The target is HicA, the toxin of a bacterial toxin-antitoxin pair. The site is a mostly helical surface of tyrosines, lysines and amide side chains, with asparagines contributed by nearby loops.

Target sequence: MDKKEIINKLTNNNKNIKYSYFCNIIESFGFVCKRQRGSHRIYSRIGISELINIQNVNGEVKPYQVKQFLYLVNKYNLEE

Starting nanobody (VHH): QVQLVETGGGLVQTGGSLRLSCKASGRTKGIFIVGWFRQAPGKERDFVAKIFWVTSETTYADSVKGRFTISRDNASNMVYLLMNNLKPEDTAVYYCAARVSFGEGTTEPSSYDYWGQGTQVTVSS

The predicted pose of the binder on its target:
Amino acid sequence: MDKKEIINKLTNNNKNIKYSYFCNIIESFGFVCKRQRGSHRIYSRIGISELINIQNVNGEVKPYQVKQFLYLVNKYNLEE
Amino acid sequence: QVQLVETGGGLVQTGGSLRLSCKASGRTKGIFIVGWFRQAPGKERDFVAKIFWVTSETTYADSVKGRFTISRDNASNMVYLLMNNLKPEDTAVYYCAARVSFGEGTTEPSSYDYWGQGTQVTVSS
């Protein structure tokens, strides 16, 4: 599934997204896990000043965290 | 650097409708959330509604839920507030605001980075 298809899917549904799936998506967009503390992973990417904190909540991510990722994709044109 | 300009305010009778517009310009790809706030005379700015820039998901203050609708036109960088069944209590200066950062408190005025100049809405009995 290409990056544009992934972004469209997440834009239409940001609920009930599995944690491992979402982490794989973030990594495929060039983010690197810098730290894992308990149920949280902190991701960064060269050229992006914002960090993404992803929390594993019973195997899923919070919808707000999906919205934060989509914001960065839009701001930095990461789907290209 | 985001600039916001509100239009559409005015005088309307109780039970009437009005649509406010907010034109966003500048670095609009940096917008995370756009919110509408209002300030009645002698009061603090109160949250009205917000919309996430990319997903268009919306949240409303309880006092306006079911009467007001926030929406976005992606092509024109316009955000709208359709206000139906207006009451005298809705009389206020309405402000459009943009948040360009992450964080909690997305209904707090202090969490928004750029503000319009406001547009007056007056609801007569």
């Amino acid at each position: 599934m290409d990056k544009k298809e992934i972004i469209n899917k997440l834009t239409n549904n940001n609920k009930n997204i599995k944690y491992s799936y979402f982490c794989n998506i973030i990594e495929s967009f060039g983010f690197v896990c810098k730290r894992q503390r308990g149920s949280h992973r902190i991701y960064s990417r060269i050229g992006i000043s914002e960090l993404i904190n992803i929390q594993n909540v019973n195997g899923e991510v919070k919808p707000y965290q999906v919205k934060q990722f989509l914001y960065l994709v839009n701001k930095y044109n990461l789907e290209e | 650097q985001v600039q916001l300009v509100e239009t559409g305010g005015g005088l309307v009778q109780t039970g009437g409708s009005l649509r406010l517009s907010c034109k966003a310009s500048g670095r609009t790809k940096g917008i995370f959330i756009v919110g509408w706030f209002r300030q009645a005379p002698g009061k603090e700015r109160d949250f009205v509604a917000k919309i996430f820039w990319v997903t268009s998901e919306t949240t409303y203050a309880d006092s306006v839920k079911g009467r007001f609708t926030i929406s976005r036109d992606n092509a024109s960088n316009m955000v709208y507030l359709l206000m139906n069944n207006l009451k005298p209590e809705d009389t206020a200066v309405y402000y459009c605001a943009a948040r360009v950062s992450f964080g909690e408190g997305t209904t707090e005025p202090s969490s928004y980075d750029y503000w319009g100049q406001g547009t007056q809405v007056t609801v007569s009995s």

Residues are numbered sequentially along each chain, without an antibody scheme. The nanobody's loops, CDR1, CDR2 and CDR3, meet the target's Tyr64, Lys67, Gln68, Tyr71 and Asn74, and reach out to its loop residues Asn14 and Asn77. All structures and binding outcomes here are computed; none is measured. Each mutant is made from and compared with the baseline, the best design so far, and its mutations carry forward only if it becomes the new baseline.

## Mutant 1: F32Y/W53Y/E57Y/F102H

F32Y/W53Y/E57Y/F102H underperforms the starting design by a wide margin in silico. In the baseline, the binder's Phe32 (CDR1) and Phe102 (CDR3) lie against target Gln68 and Tyr71, while its Glu57 (CDR2) forms a salt bridge with target Lys67. Binder Trp53 only grazes the site. The mutant cannot be placed reliably; lost charge pairing and more polar rings are both plausible causes.

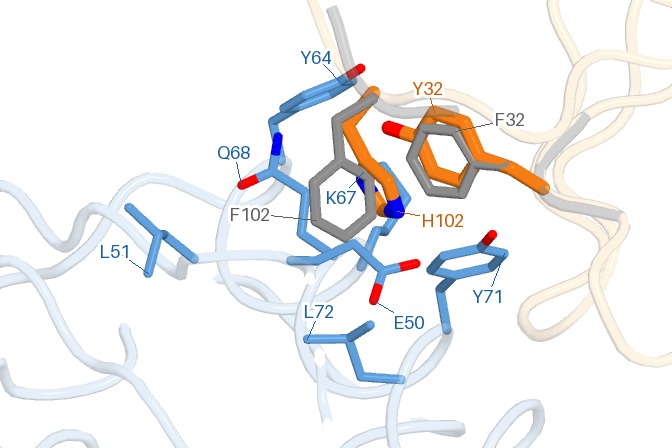
F102H and F32Y are overlaid on the baseline pose near target Tyr64, Lys67, Gln68 and Tyr71, with old side chains gray, new ones orange and target residues blue. Each close-up shows one of several predicted models, with close polar atoms joined by dashes; the text goes by what most predictions agree on, which may be fewer bonds.

## Mutant 2: E57T

E57T alone is predicted to be severely damaging. The binder's Glu57 hydrogen-bonds to target Asn14 as well as pairing with target Lys67, and without it no dependable pose emerges. Threonine can form hydrogen bonds but is short and neutral, which suggests that glutamate's reach, charge or both matter here.

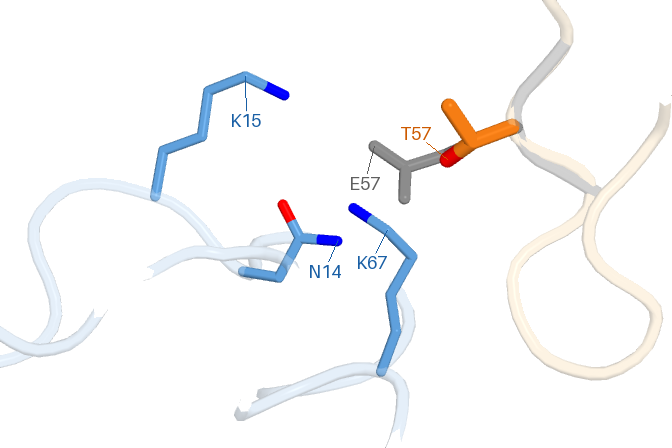
E57T is shown on the baseline pose beside target Asn14, Lys15 and Lys67.

## Mutant 3: V54F/T55F/P109V

V54F/T55F/P109V is predicted to be tolerated, with no real gain, so the baseline stays. In CDR2, Phe54 rests on target Asn74 as valine does, and Phe55 presses against target Lys67 and Leu70, which threonine only brushes. CDR3 position 109 makes no lasting contact. Meanwhile, packing on target Tyr64 passes from binder Phe32 and Phe52 to Phe102, so gains and losses may cancel.

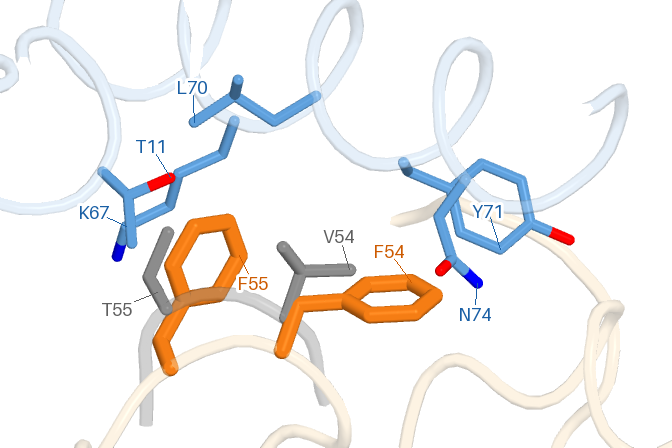
V54F and T55F appear with target Thr11, Lys67, Leu70 and Asn74.

## Mutant 4: K29D/F52Y/W53L

K29D/F52Y/W53L comes out far behind in the prediction. The baseline's Lys29, in CDR1, hydrogen-bonds to target Asn77, and its Phe52, in CDR2, sits against target Tyr64 and Lys67. An aspartate side chain cannot donate lysine's hydrogen bond, which may contribute. With no credible pose, however, the added hydroxyl at 52 and the smaller side chain at 53 remain suspects too.

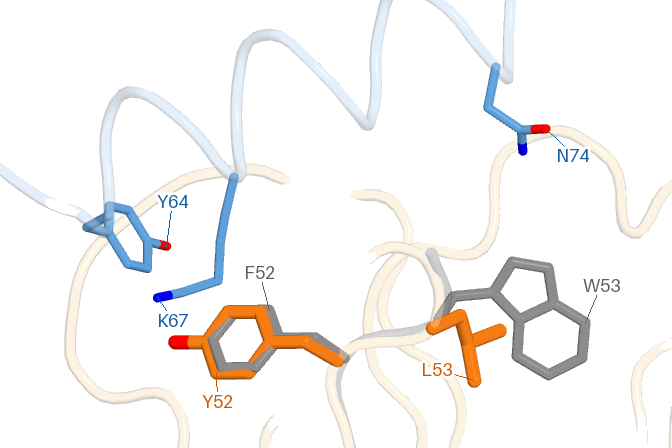
F52Y and W53L are laid onto the baseline pose near target Tyr64, Lys67 and Asn74.

## Mutant 5: F32L/F52L/V54A/T55V

F32L/F52L/V54A/T55V is predicted to bind much more weakly. Leucines replace the binder rings that cover target Tyr64 and Lys67, alanine shortens the side chain facing target Asn74, and valine replaces a threonine with little contact. The complex is no longer well defined, perhaps because the trimmed side chains together fill the interface poorly.

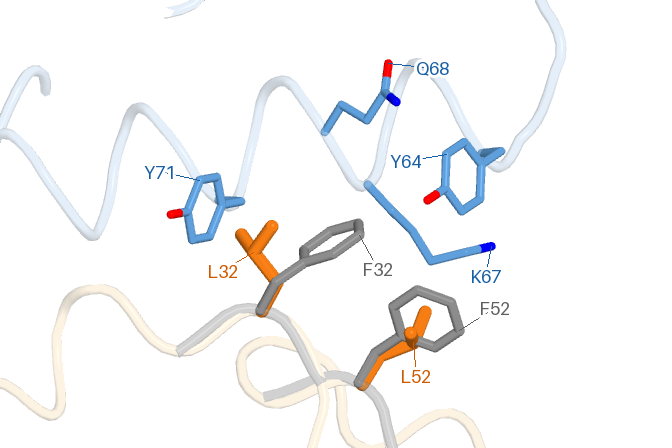
F32L and F52L are superimposed on the baseline pose by target Tyr64, Lys67, Gln68 and Tyr71.

## Mutant 6: K29Y

On its own, K29Y underperforms badly in silico. It removes the binder amine that hydrogen-bonds to target Asn77, and the mutant's placement is uncertain. This isolates position 29 as sensitive and suggests that a flexible, positively charged donor suits this edge of the site better than a rigid ring.

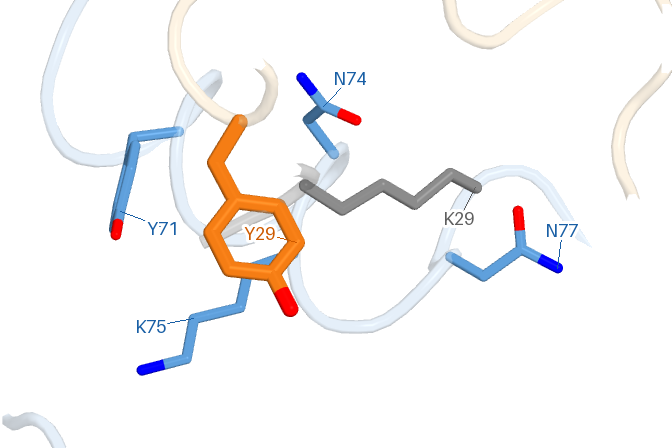
K29Y is drawn with target Tyr71, Asn74, Lys75 and Asn77.

## Mutant 7: F52E

F52E comes out far ahead in the prediction and becomes the baseline. The binder's Glu52 gives up phenylalanine's contact with target Tyr64, but still lies along target Lys67 and now forms a salt bridge with it. In CDR3, Phe102 and Glu104 take up packing against that tyrosine, while binder Phe32 withdraws from it. The likely benefit is charge complementarity: a carboxylate pairs with lysine's charged tip while the rest of the side chain keeps contact.

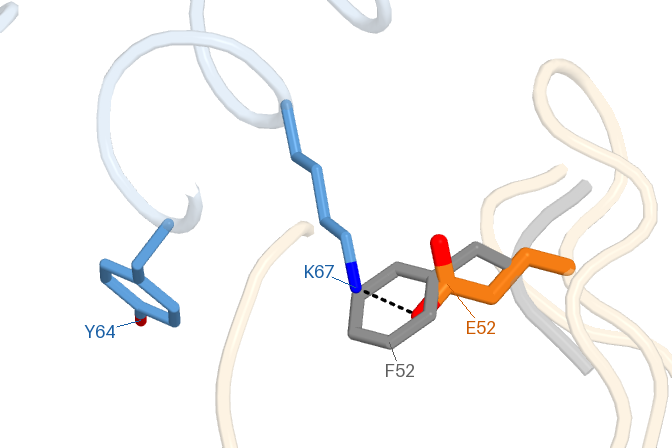
F52E is shown next to target Tyr64 and Lys67.

## Mutant 8: E52W/V54A/E57S/V100T

Against this new baseline, E52W/V54A/E57S/V100T is predicted to be highly damaging. It strips away the CDR2 glutamates that pair with target Lys67, the most plausible reason that no convincing pose remains. The mutations at binder Val54, beside target Asn74, and binder Val100, whose backbone bonds to target Tyr71, cannot be judged separately.

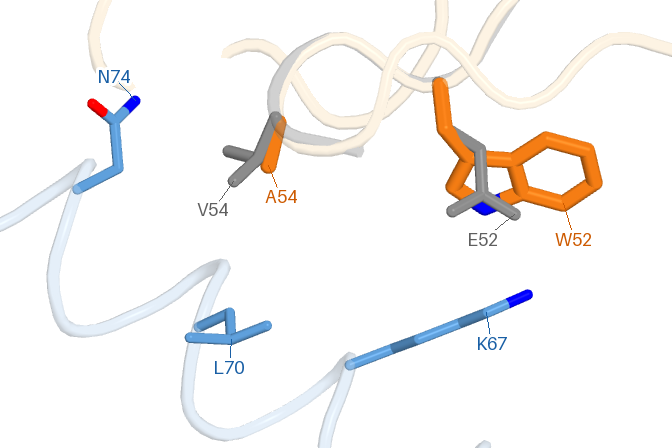
V54A and E52W are placed on the baseline pose with target Lys67, Leu70 and Asn74.

## Mutant 9: K29R/G30S/P109V

K29R/G30S/P109V is predicted to bind more tightly, and all three mutations carry forward. Binder Lys29 at this stage bonds to target Asn74 through its backbone. Arg29 keeps that bond, also hydrogen-bonds to the backbone of Asn74, and lies against target Lys75 and Asn77. Binder Ser30 preserves glycine's backbone bond to target Tyr71, and Val109 stays off the interface. Arginine's broad guanidinium group is the likeliest contributor, though it is not tested alone.

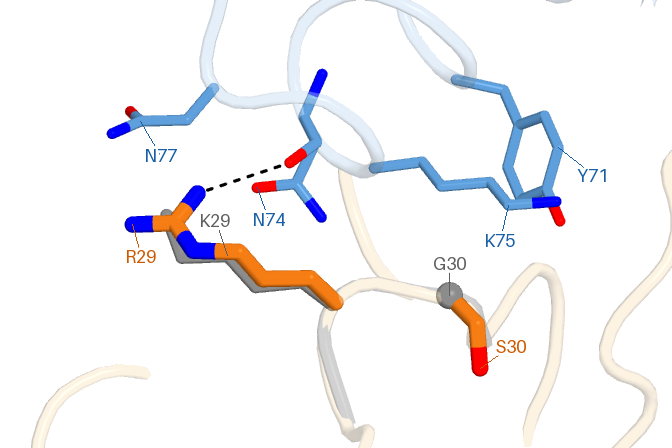
K29R and G30S appear beside target Tyr71, Asn74, Lys75 and Asn77.

## Mutant 10: E104Q

E104Q comes out level in the prediction and is not kept. Glutamine at this CDR3 position leans on target Tyr64 just as glutamate does. The two are similar in length and shape, so the contact appears not to need a negative charge.

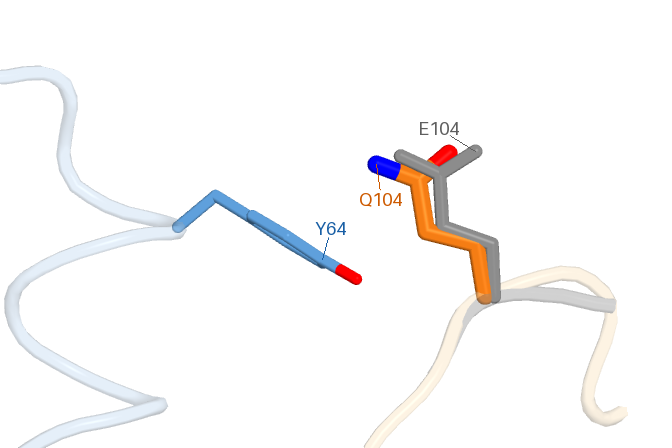
E104Q is pictured with target Tyr64.

## Mutant 11: R29K/V54L/E104D

With R29K/V54L/E104D, predicted binding is much weaker, although each mutation is conservative. Binder Lys29 hydrogen-bonds to target Asn77 but loses arginine's packing and its bond to the backbone of target Asn74. Binder Leu54 and Asp104 still touch target Asn74 and Tyr64, respectively. The visible losses point to position 29, but may not account for the whole drop.

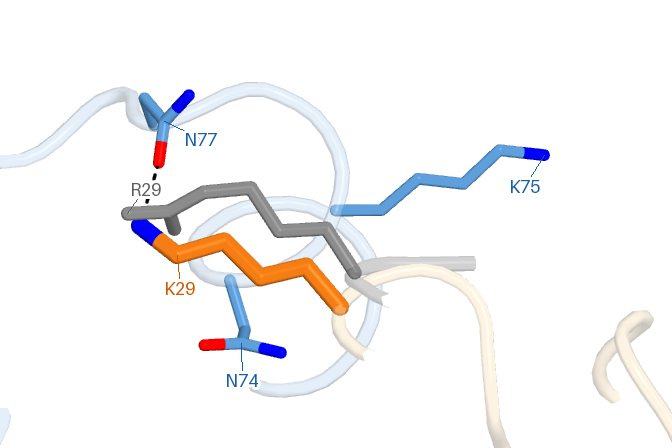
R29K is shown among target Asn74, Lys75 and Asn77.

## Mutant 12: V100F/S101W/F102Q

V100F/S101W/F102Q falls far behind in the prediction. The baseline's Phe102 spans target Tyr64, Lys67, Gln68 and Tyr71, a surface that glutamine would probably cover less well. Large rings at binder positions 100 and 101 could also crowd the loop where it bonds to target Tyr71. There is no trustworthy pose to distinguish these explanations.

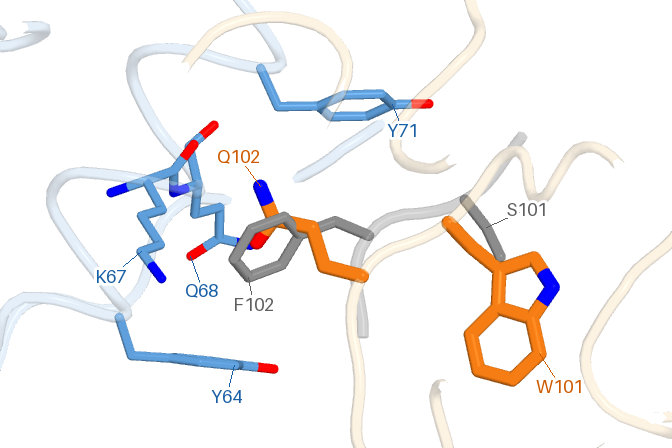
F102Q and S101W are overlaid on the baseline pose against target Tyr64, Lys67, Gln68 and Tyr71.

## Mutant 13: S56R/V100T/T106D/S111D

S56R/V100T/T106D/S111D outperforms the baseline in silico and replaces it. Binder Thr100 makes the same backbone hydrogen bond to target Tyr71 as valine. Position 56 in CDR2 and positions 106 and 111 in CDR3 have no persistent target contact before or after, so the contacts do not explain the gain.

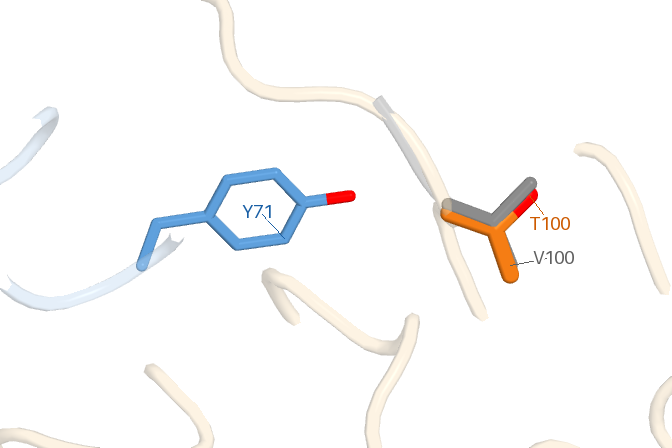
V100T is drawn alongside target Tyr71.

## Mutant 14: S30I/E52R/S101V

S30I/E52R/S101V is predicted to be very damaging. Binder Arg52 puts a positive charge where glutamate pairs with target Lys67, plausibly turning attraction into repulsion. The branched side chains at binder positions 30 and 101, both near target Tyr71, may add strain, but the pose is too uncertain to tell.

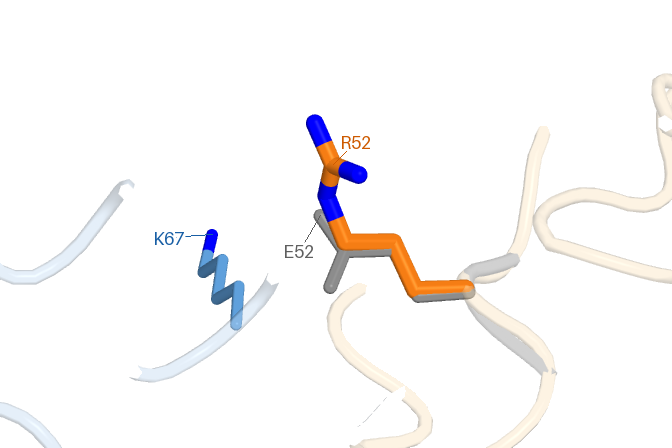
E52R is set on the baseline pose beside target Lys67.

## Mutant 15: F32Y/R99K/T100V

F32Y/R99K/T100V performs about the same in silico, leaving the baseline in place. Binder Tyr32 retains the ring contact with target Tyr71, Val100 retains the backbone bond to it, and CDR3 position 99 remains without steady contact. Either ring seems acceptable at 32 in this setting, and the result casts doubt on Thr100 as the source of mutant 13's gain.

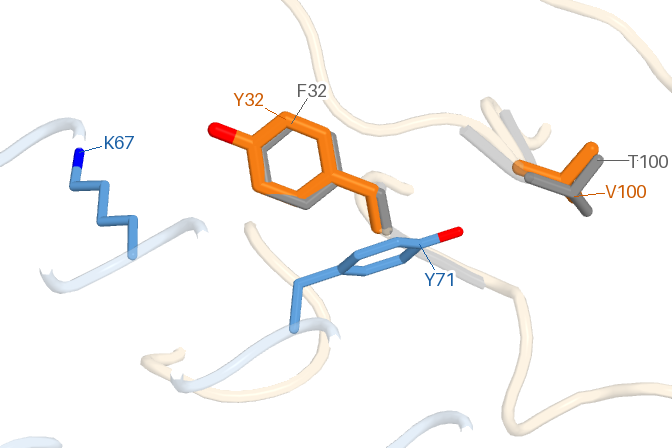
F32Y and T100V are shown with target Lys67 and Tyr71.

## Mutant 16: E57N/S101T/G103Q/E104K

E57N/S101T/G103Q/E104K comes out behind in the prediction. Binder Asn57 loses the hydrogen bond to target Asn14 and the salt bridge to target Lys67. In CDR3, Thr101 and Gln103 remain marginal contacts, while Lys104 keeps its packing on target Tyr64 and adds a backbone bond to it. Losing Glu57 is the probable cause, in line with E57T.

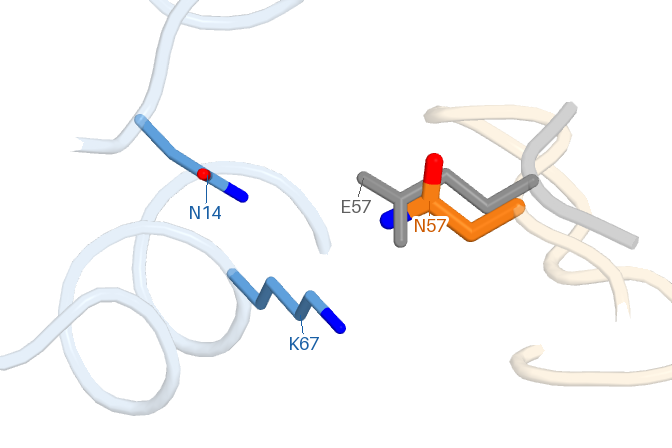
E57N appears near target Asn14 and Lys67.

## Mutant 17: E52Y/T55Y/F102D

E52Y/T55Y/F102D greatly underperforms in silico and is set aside. Binder Tyr55 gains packing on target Thr11, Asn14, Lys67 and Leu70, plus hydrogen bonding to Asn14. However, binder Tyr52 cannot form the salt bridge, and Asp102, though it hydrogen-bonds to target Gln68, no longer covers target Tyr64 or Lys67. CDR1 also loses Arg29's packing and Ser30's backbone bond. The added contact apparently cannot offset these losses.

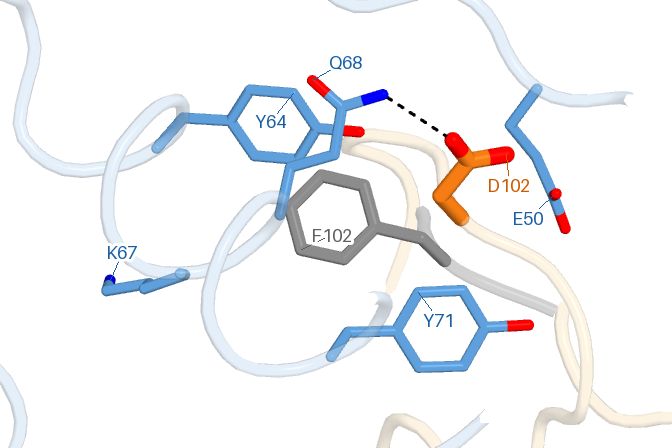
F102D is drawn with target Tyr64, Lys67, Gln68 and Tyr71.

## The resulting design

The best design is mutant 13, which carries K29R/G30S/F52E/S56R/V100T/T106D/P109V/S111D relative to the start. It comes out far ahead of the starting nanobody in the prediction, with a confidently modelled interface.

Final sequence: QVQLVETGGGLVQTGGSLRLSCKASGRTRSIFIVGWFRQAPGKERDFVAKIEWVTRETTYADSVKGRFTISRDNASNMVYLLMNNLKPEDTAVYYCAARTSFGEGDTEVSDYDYWGQGTQVTVSS

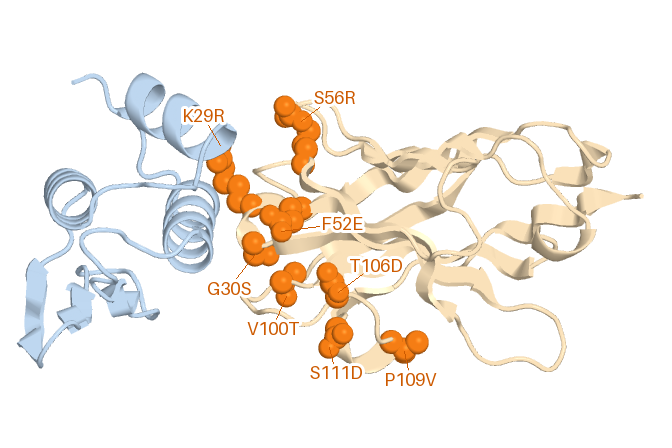
The whole final complex is shown with the target pale blue, the binder pale orange and side chains that differ from the start as orange spheres.

## What HicA wants from a binder

The predictions favor negative charge around the target's Lys67, supplied by glutamates at binder positions 52 and 57, with the latter also reaching target Asn14. Single mutations support both choices. At binder position 29 they favor a long, positively charged hydrogen-bond donor, apparently best as arginine, facing target Asn74, Lys75 and Asn77.

Over the target's Tyr64, Gln68 and Tyr71, the predictions favor phenylalanine at binder position 102, supported by phenylalanine or tyrosine at 32, although this evidence comes from combined mutations. Binder positions 30 and 100 bond to target Tyr71 through their backbones, and modest side chains suffice: glycine or serine at 30, valine or threonine at 100. Binder Val54 covers target Asn74, and either glutamate or glutamine at 104 serves against target Tyr64.

The predictions argue against removing or reversing the charge of either CDR2 glutamate, or placing tyrosine at 29. Less directly, they disfavor polar replacements for Phe102 and extra bulk just before it. Larger rings at binder position 55 add contact, but bring no predicted gain in the combinations tried.